Side-chain changes in a minibinder against an AbiEi antitoxin domain protein

The target was the AbiEi antitoxin C-terminal domain-containing protein from Lachnospiraceae.

Target sequence, possibly a single domain of the protein: MEMNQLQSLLPKPGWIFTKNEFADLIHEVNPQYSERSVYWLLRKLQQENKIQKLGKNIFEAVCQEKQKMPYTYEHSSEWNQIVSGIEKEYPLVDFQAWELIQLNEFVNHQIAHNTVFIEVEAMLEEAVFHTLKSKFPCVLLFPSEETFYRYRSPEQTIVILKLISEAPKPVGQPYSAPLEKLLVDLFSRKLTGHLIERAEYPSVYEETFSKYLIDQKKMFRYARRRGVEEEMKELIRTSTNIKLITKER

Starting minibinder sequence: VSEVERTASRLKHVIQAFQKFLASGAGAAQYPMYESREDVADGFIDYIEELLEELREAIEDEDDDDDDDN

Predicted structure:
């Protein structure tokens, strides 16, 4: 299939689609195309900068002037010291870390006091807590909202939580929680909902989706695991211009 | 580092944490999601079983790596 024919099948710029949705379009033109051939066509479109891959089998139709970037964040020295301390004591432990000030890129009301969230695989949260407590002055294990505000430090507060199964995995920087996870945790983590005003959520979603490659399939899989998918979709539909995927296969 | 090696290391850490818990005689105080020492021990056992299954899957996947499913 020629590139001109392929481009004519692409939807409007900004449309997000799955491999299967694209395969359906191809099969309307030529039902004989195999799954491997559809993959090859998608790779060709990526090489020509006509689409961007957002994740496994999910893509966005783009024009060359409006390509989005992979999300990265230059973490604080505190975040790096904490992560290094865990890695040194527990090599290969499954944990993810993020810091509240990452959201300053996306909110209107700037966050003045950072918190570093450490999410640890089941049954190792307490062990990691003791390791960090021996090295840092303010470490809280599964704090309630009341406990957090009573004991937090404006300079450095570390909160240890459970890493939930099916959480999106770090991509570039080891242990750095991916943006897809953070977007879900706005709804799924009670403490985050207290620290970031709900009124900021549309801005966070609009800014992240306009700037960065977001894998909606991975994000909503985790949202379903956390029981917040419908609440998230409702906010996105009513308060943003973000286009949601229609198929997840 | 392979997924086999990673999963094996995680299992080692969980077993070591379990041994420490068993030796300590502690109740559920450090595990606020659990109501008793027995419940905490069950939590360790359940997670060890889960990691063993993950390890088996990782070993099988090393022999067959043609899919990007997860």
């Amino acid at each position: 299939m020629e590139m001109n024919q392929l481009q004519s099948l692409l939807p409007k710029p900004g449309w997000i689609f799955t491999k299967n949705e694209f395969a359906d379009l191809i099969h309307e033109v030529n039902p004989q195309y195999s799954e491997r051939s559809v993959y090859w066509l998608l790779r060709k479109l990526q090489q020509e900068n006509k689409i961007q891959k957002l994740g496994k089998n999910i893509f966005e139709a783009v024009c060359q002037e409006k390509q989005k970037m992979p999300y990265t964040y230059e973490h604080s020295s505190e975040w790096n010291q904490i992560v290094s301390g865990i890695e040194k004591e527990y090599p290969l432990v499954d944990f993810q870390a993020w810091e509240l000030i990452q959201l300053n890129e996306f909110v209107n009301h700037q966050i003045a006091h950072n918190t570093v969230f450490i999410e640890v695989e089941a049954m190792l949260e307490e062990a990691v807590f003791h390791t960090l407590k021996s090295k840092f002055p303010c470490v809280l294990l599964f704090p309630s909202e009341e406990t957090f505000y009573r004991y937090r430090s404006p300079e450095q507060t570390i909160v240890i939580l459970k890493l939930i199964s099916e959480a999106p995995k770090p991509v570039g920087q080891p242990y750095s929680a991916p943006l897809e996870k953070l977007l879900v945790d706005l709804f799924s983590r009670k403490l985050t909902g207290h620290l970031i005003e709900r009124a900021e959520y549309p801005s966070v979603y609009e800014e992240t989706f306009s700037k960065y490659l977001i894998d909606q399939k991975k994000m909503f899989r985790y949202a379903r695991r956390r029981g917040v998918e419908e609440e998230m979709k409702e906010l996105i539909r009513t308060s943003t211009n973000i286009k949601l995927i229609t198929k997840e296969r | 580092v392979s997924e086999v090696e990673r999963t094996a290391s995680r299992l080692k850490h969980v077993i070591q944490a379990f041994q420490k818990f068993l030796a300590s005689g502690a109740g559920a105080a450090q595990y606020p999601m659990y109501e008793s020492r027995e419940d905490v021990a069950d939590g360790f056992i359940d997670y060890i079983e889960e990691l063993l299954e993950e390890l088996r899957e990782a070993i099988e996947d090393e022999d067959d790596d043609d899919d990007d499913d997860n």

Nothing was measured in the laboratory, and all structures and effects on binding are a model's predictions.

The first mutant, R6F+H13M, ranked far worse than the starting design, which served as the initial template. In the binder's first helix, R6 had rested against target L92, while H13 had lain among target Y90, V93 and L124 and hydrogen-bonded to the backbone of P91. The mutant adopted a different pose, in which F6 had no stable partner and M13 only grazed target R36. The loss could not be assigned to either mutation alone.

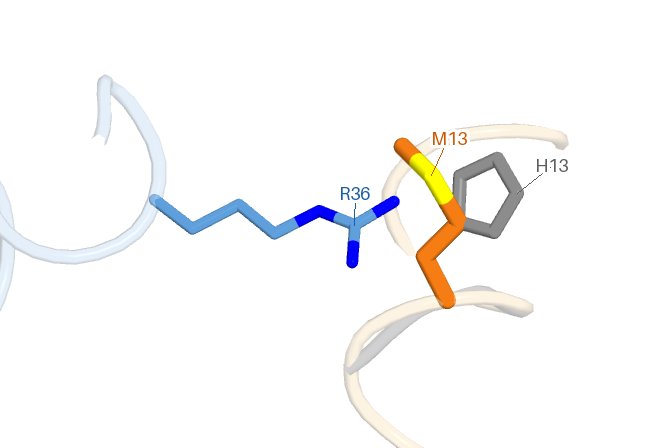
H13M near target R36, with the old binder laid onto the new pose, the old side chain in gray, the new one in orange and the target residue in blue. Throughout, dashed lines are the polar contacts of just the one model drawn; the discussion ignores those that don't recur across predictions.

Y47R, in the second helix, left predicted binding essentially unchanged. The tyrosine had hydrogen-bonded to target E121 and lain along E121, A122 and M123. Arginine stayed against A122 and M123, formed a salt bridge with E121 and donated a hydrogen bond to the A122 backbone. One set of interactions had apparently been traded for another of similar worth, and the template was retained.

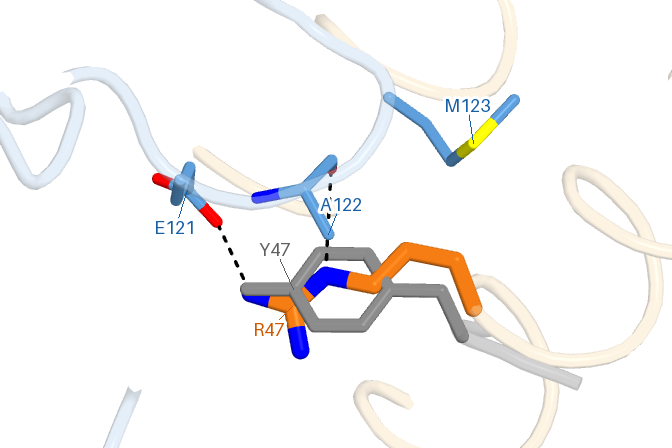
Y47R beside target E121, A122 and M123.

D65G, in the acidic stretch at the end of the second helix, ranked about level with the template and was not kept. Neither aspartate nor glycine made a lasting contact with the target, which probably explained why removing the charge mattered so little.

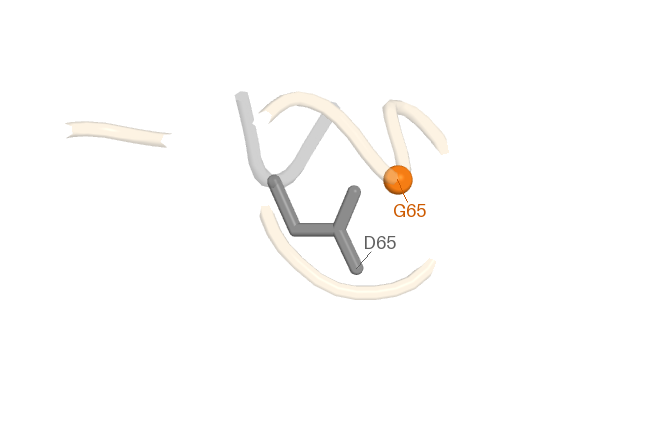
D65G, with no target residue close enough to be drawn.

With H13E, predicted binding was again about the same. The pose changed, however, and glutamate found no steady partner to replace the histidine's contacts with target Y90, P91, V93 and L124. A carboxylate would plausibly be unwelcome on that largely nonpolar patch, but the contacts did not explain why the ranking held. The template stayed as it was.

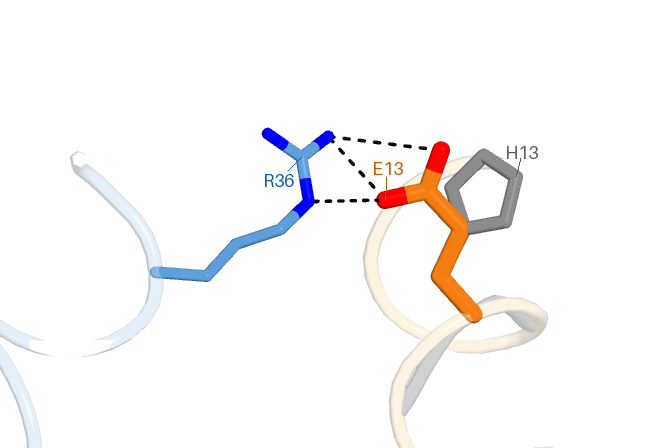
H13E and target R36, with the old binder laid onto the new pose.

R10Y, in the first helix, gave a far poorer predicted binder. R10 had lain against the acidic target residues D94 and E121, forming a salt bridge with the latter. The mutant could not be placed on the target with confidence, so no contacts could be ascribed to the tyrosine. The result suggested that a positive charge at this position helped to anchor the helix.

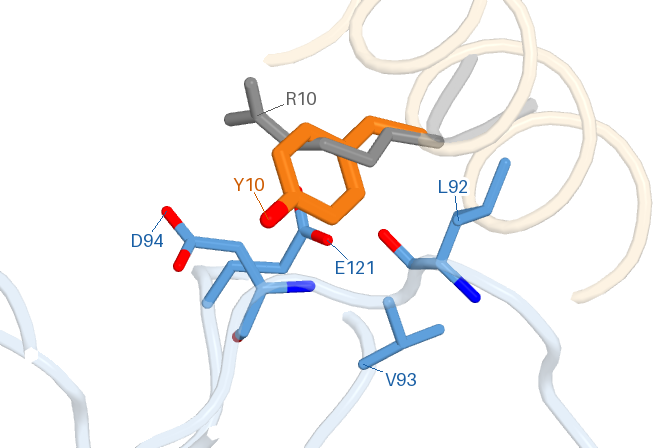
R10Y near target L92, V93, D94 and E121, with the mutant laid onto the earlier design's pose.

The double mutant Q30R+Y47R ranked better and became the template. In the loop between the binder's helices, Q30 had simply leaned on target E126, whereas R30 formed a salt bridge with it, hydrogen-bonded to H130 and reached L141. R47 again paired with target E121 and bonded to the A122 backbone. Since Y47R alone had been neutral, the gain probably came from the reach and charge of R30, although it may have needed both arginines.

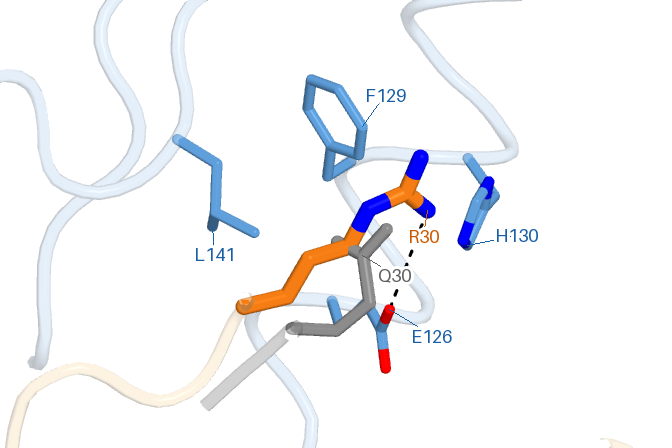
Q30R among target E126, F129, H130 and L141.

On this background, H13F improved predicted binding and was carried forward. Phenylalanine gave up the histidine's hydrogen bond to the backbone of target P91, but packed against that proline while keeping Y90, V93 and L124. These residues offer a mostly hydrophobic surface, and covering it with a nonpolar ring seemed to be worth more than the lost bond.

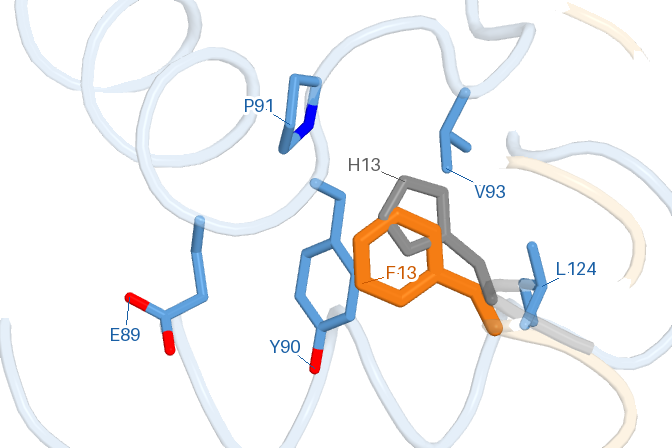
H13F with target E89, Y90, P91, V93 and L124.

R30D was predicted to destabilize the complex. Aspartate still touched target E126 and L141, but the salt bridge was gone and a negative charge now sat close to the E126 carboxylate. Replacing attraction with repulsion was the likely cause, and the mutation was discarded.

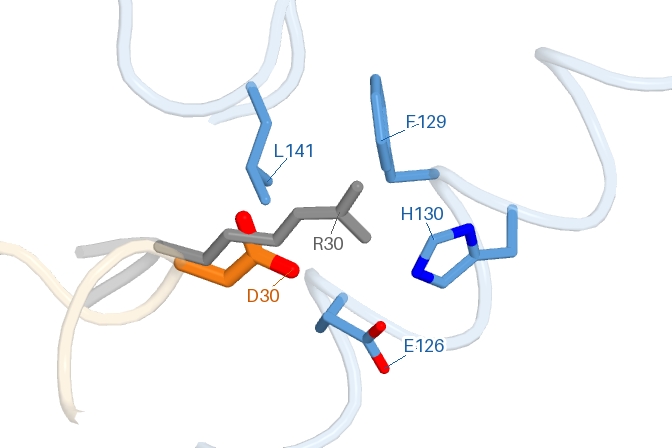
R30D facing target E126, F129, H130 and L141.

R30Y produced a better predicted binder, which became the template. Tyrosine also forfeited the salt bridge, yet it remained against target E126 and L141 and extended its packing to F129 and H130. Nearby, binder Y31 gained contact with target F142, while binder Y34 lost contact with target M123. A positive charge was therefore dispensable at position 30, where broad coverage by an aromatic ring appeared to serve better than the ion pair.

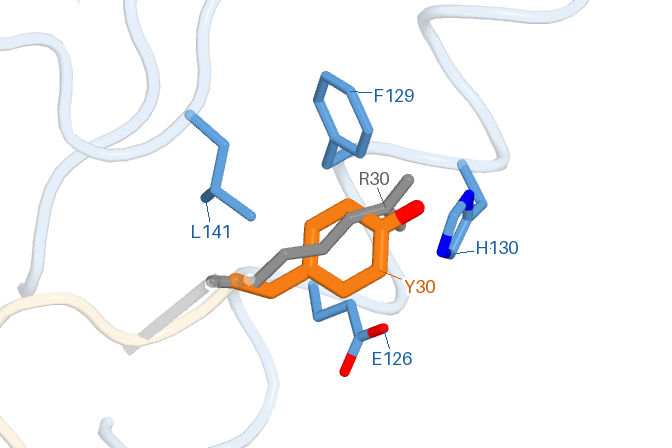
R30Y alongside target E126, F129, H130 and L141.

Predicted binding was reduced by V14M+Y31R. In the first helix, methionine kept the valine's contact with target L124 and added M123. In the loop, R31 made a salt bridge with target E126 but abandoned the tyrosine's packing against M123 and F142. Binder Y34 returned to target M123, but binder F13 parted from target L124, and binder Y30 from target E126 and F129. The new interactions apparently failed to repay this loss of aromatic packing, though neither mutation was examined separately.

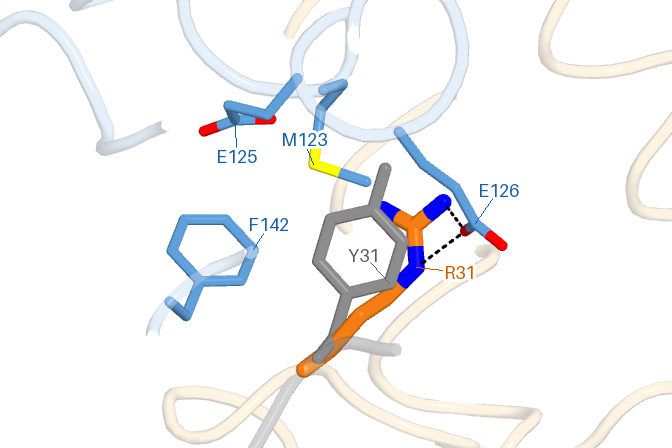
Y31R with target M123, E125, E126 and F142.

F13L ranked worse than the template. Leucine held on to target Y90 and L124 but no longer met P91 or V93. Binder S9 also lost its hydrogen bond to the target P91 backbone, while binder Y31 gained one to target E126. Hydrophobic character alone seemed insufficient here, perhaps because a smaller, branched side chain could not span the patch as the flat ring had.

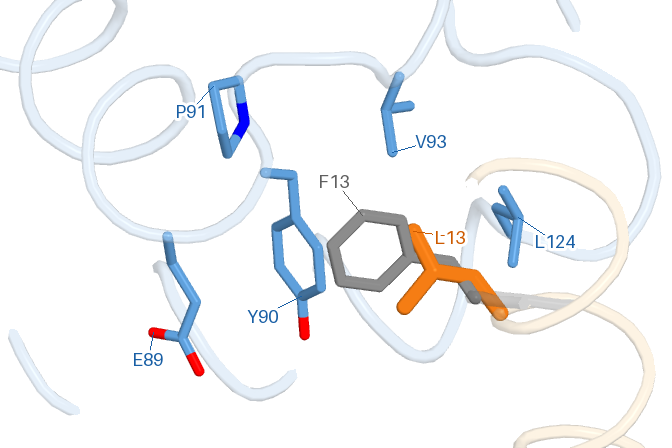
F13L near target E89, Y90, P91, V93 and L124.

G43S+R47M, both in the second helix, was predicted to destabilize the complex greatly. Serine settled against target M123, which the glycine had only brushed. Methionine at position 47 also met M123, but lacked the arginine's salt bridge to target E121 and its packing and backbone hydrogen bond at A122. Losing these polar anchors was a plausible cause, although a cost from the serine could not be excluded.

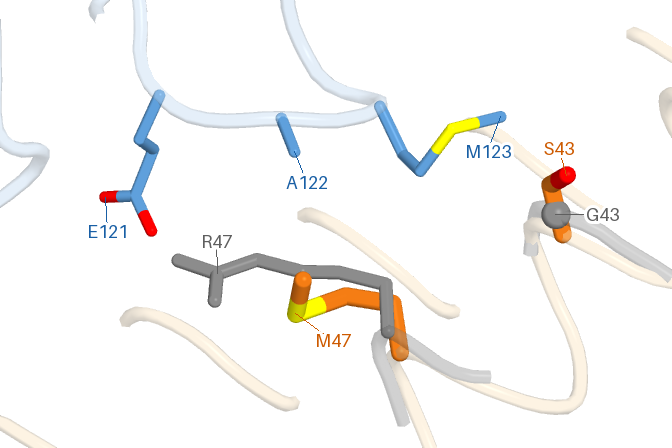
G43S+R47M beside target E121, A122 and M123.

The mutant F13Y+Y30R was a poorer predicted binder. Y13 kept target Y90, V93 and L124 and exchanged P91 for L92, hydrogen-bonding to its backbone, while binder S9 lost its bond to target P91. R30 formed a salt bridge with target E126 and a hydrogen bond to H130, but lacked the tyrosine's packing against F129, H130 and L141. Binder Y31 left target F142 and bonded to E126. Because Y30R reversed an earlier gain, it might have accounted for the decline by itself, leaving the effect of the hydroxyl at position 13 uncertain.

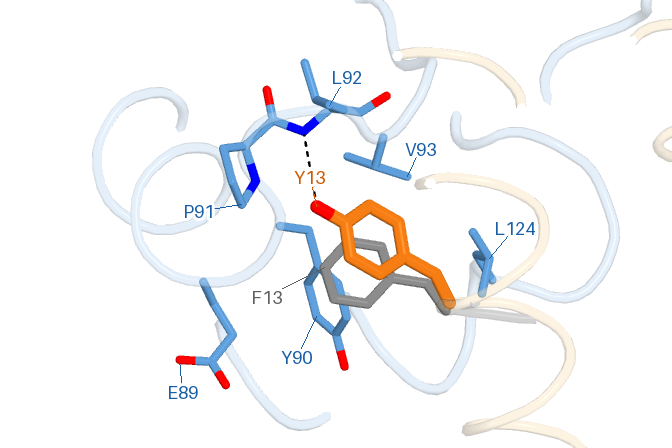
F13Y among target E89, Y90, P91, L92, V93 and L124.

M33L, in the loop, reduced predicted binding. Methionine had packed against target F142, whereas leucine made only glancing contact with F142 and K162. Binder Y31 also lost F142, although it gained a hydrogen bond to target E126, and binder Y34 regained target M123. The flexible, sulfur-containing methionine may have fitted the aromatic ring in a way that the branched leucine could not.

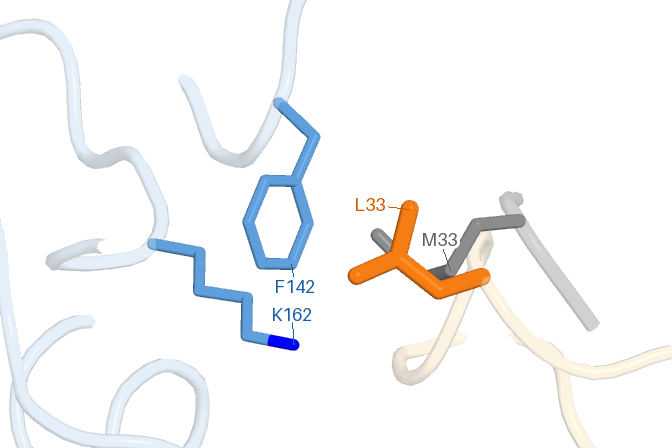
M33L near target F142 and K162.

V40I, in the second helix, made no appreciable difference to predicted binding and was not adopted. Isoleucine, like valine, only skimmed target M123, so the added methyl group seemed to find little further surface to cover. A new hydrogen bond from binder Y31 to the backbone of target E126 brought no evident benefit.

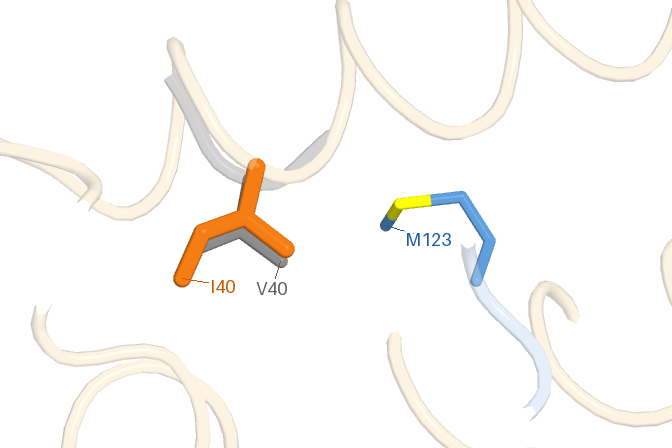
V40I next to target M123.

R47N ranked far worse than the template. Asparagine stayed in contact with target M123, but the salt bridge to E121 disappeared, as did the packing and backbone hydrogen bond at A122. Lost charge was probably only part of the explanation, because tyrosine had matched arginine in the starting design. Both of those residues reached E121 and A122 and supplied a polar partner for the glutamate, which neither asparagine nor the earlier methionine did.

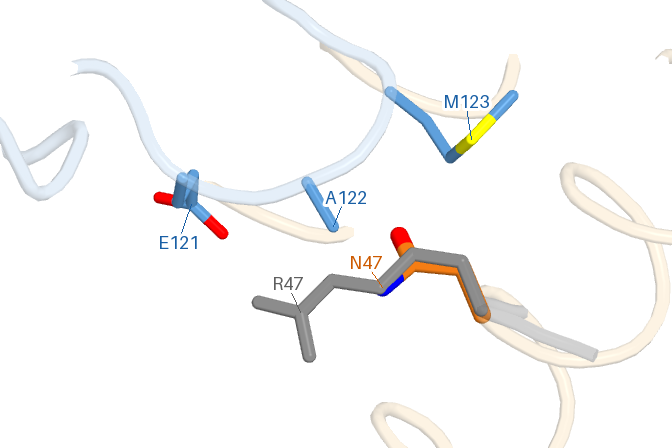
R47N with target E121, A122 and M123.

The best design overall was the template obtained with R30Y, which differed from the start by H13F+Q30Y+Y47R. It ranked far better than the starting design, and its interface was predicted with confidence.

Final minibinder sequence: VSEVERTASRLKFVIQAFQKFLASGAGAAYYPMYESREDVADGFIDRIEELLEELREAIEDEDDDDDDDN

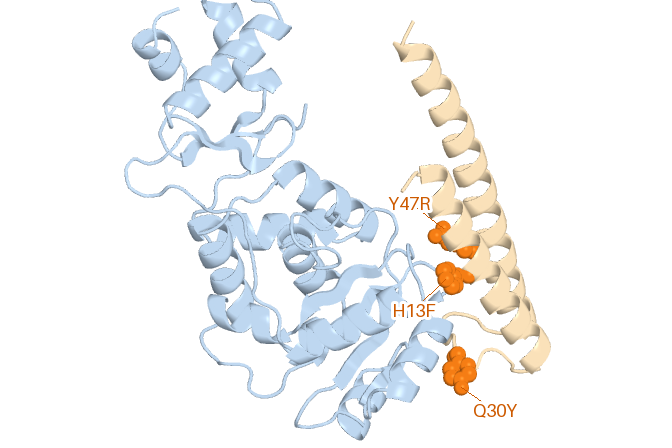
The whole final complex, with the target in pale blue, the binder in pale orange and the side chains of H13F+Q30Y+Y47R as orange spheres.

Taken together, the predictions favored a binder that covered the target's nonpolar patches with aromatic rings and met target E121 with long polar side chains. Phenylalanine was preferred at binder position 13, against target Y90, P91, V93 and L124, and tyrosine at position 30, across target E126, F129, H130 and L141. Position 10 favored arginine, which in the final design formed salt bridges with target D94 and E121. Position 47 appeared to need a side chain able to reach target E121 and A122 and donate a hydrogen bond, as arginine and tyrosine did. Binder Y31, P32 and M33 covered target F142, with methionine preferred to leucine at position 33. Further contacts, whose separate worth was not examined, came from binder V1, R6 and S9 at target L92, V14 at target L124 and F44 at target M123.

The predictions disfavored an acidic residue at binder position 30, leucine in place of F13 or M33, tyrosine in place of R10, and side chains at position 47 that left target E121 without that partner. They also gave no support to giving up aromatic packing in the binder's loop for a salt bridge with target E126.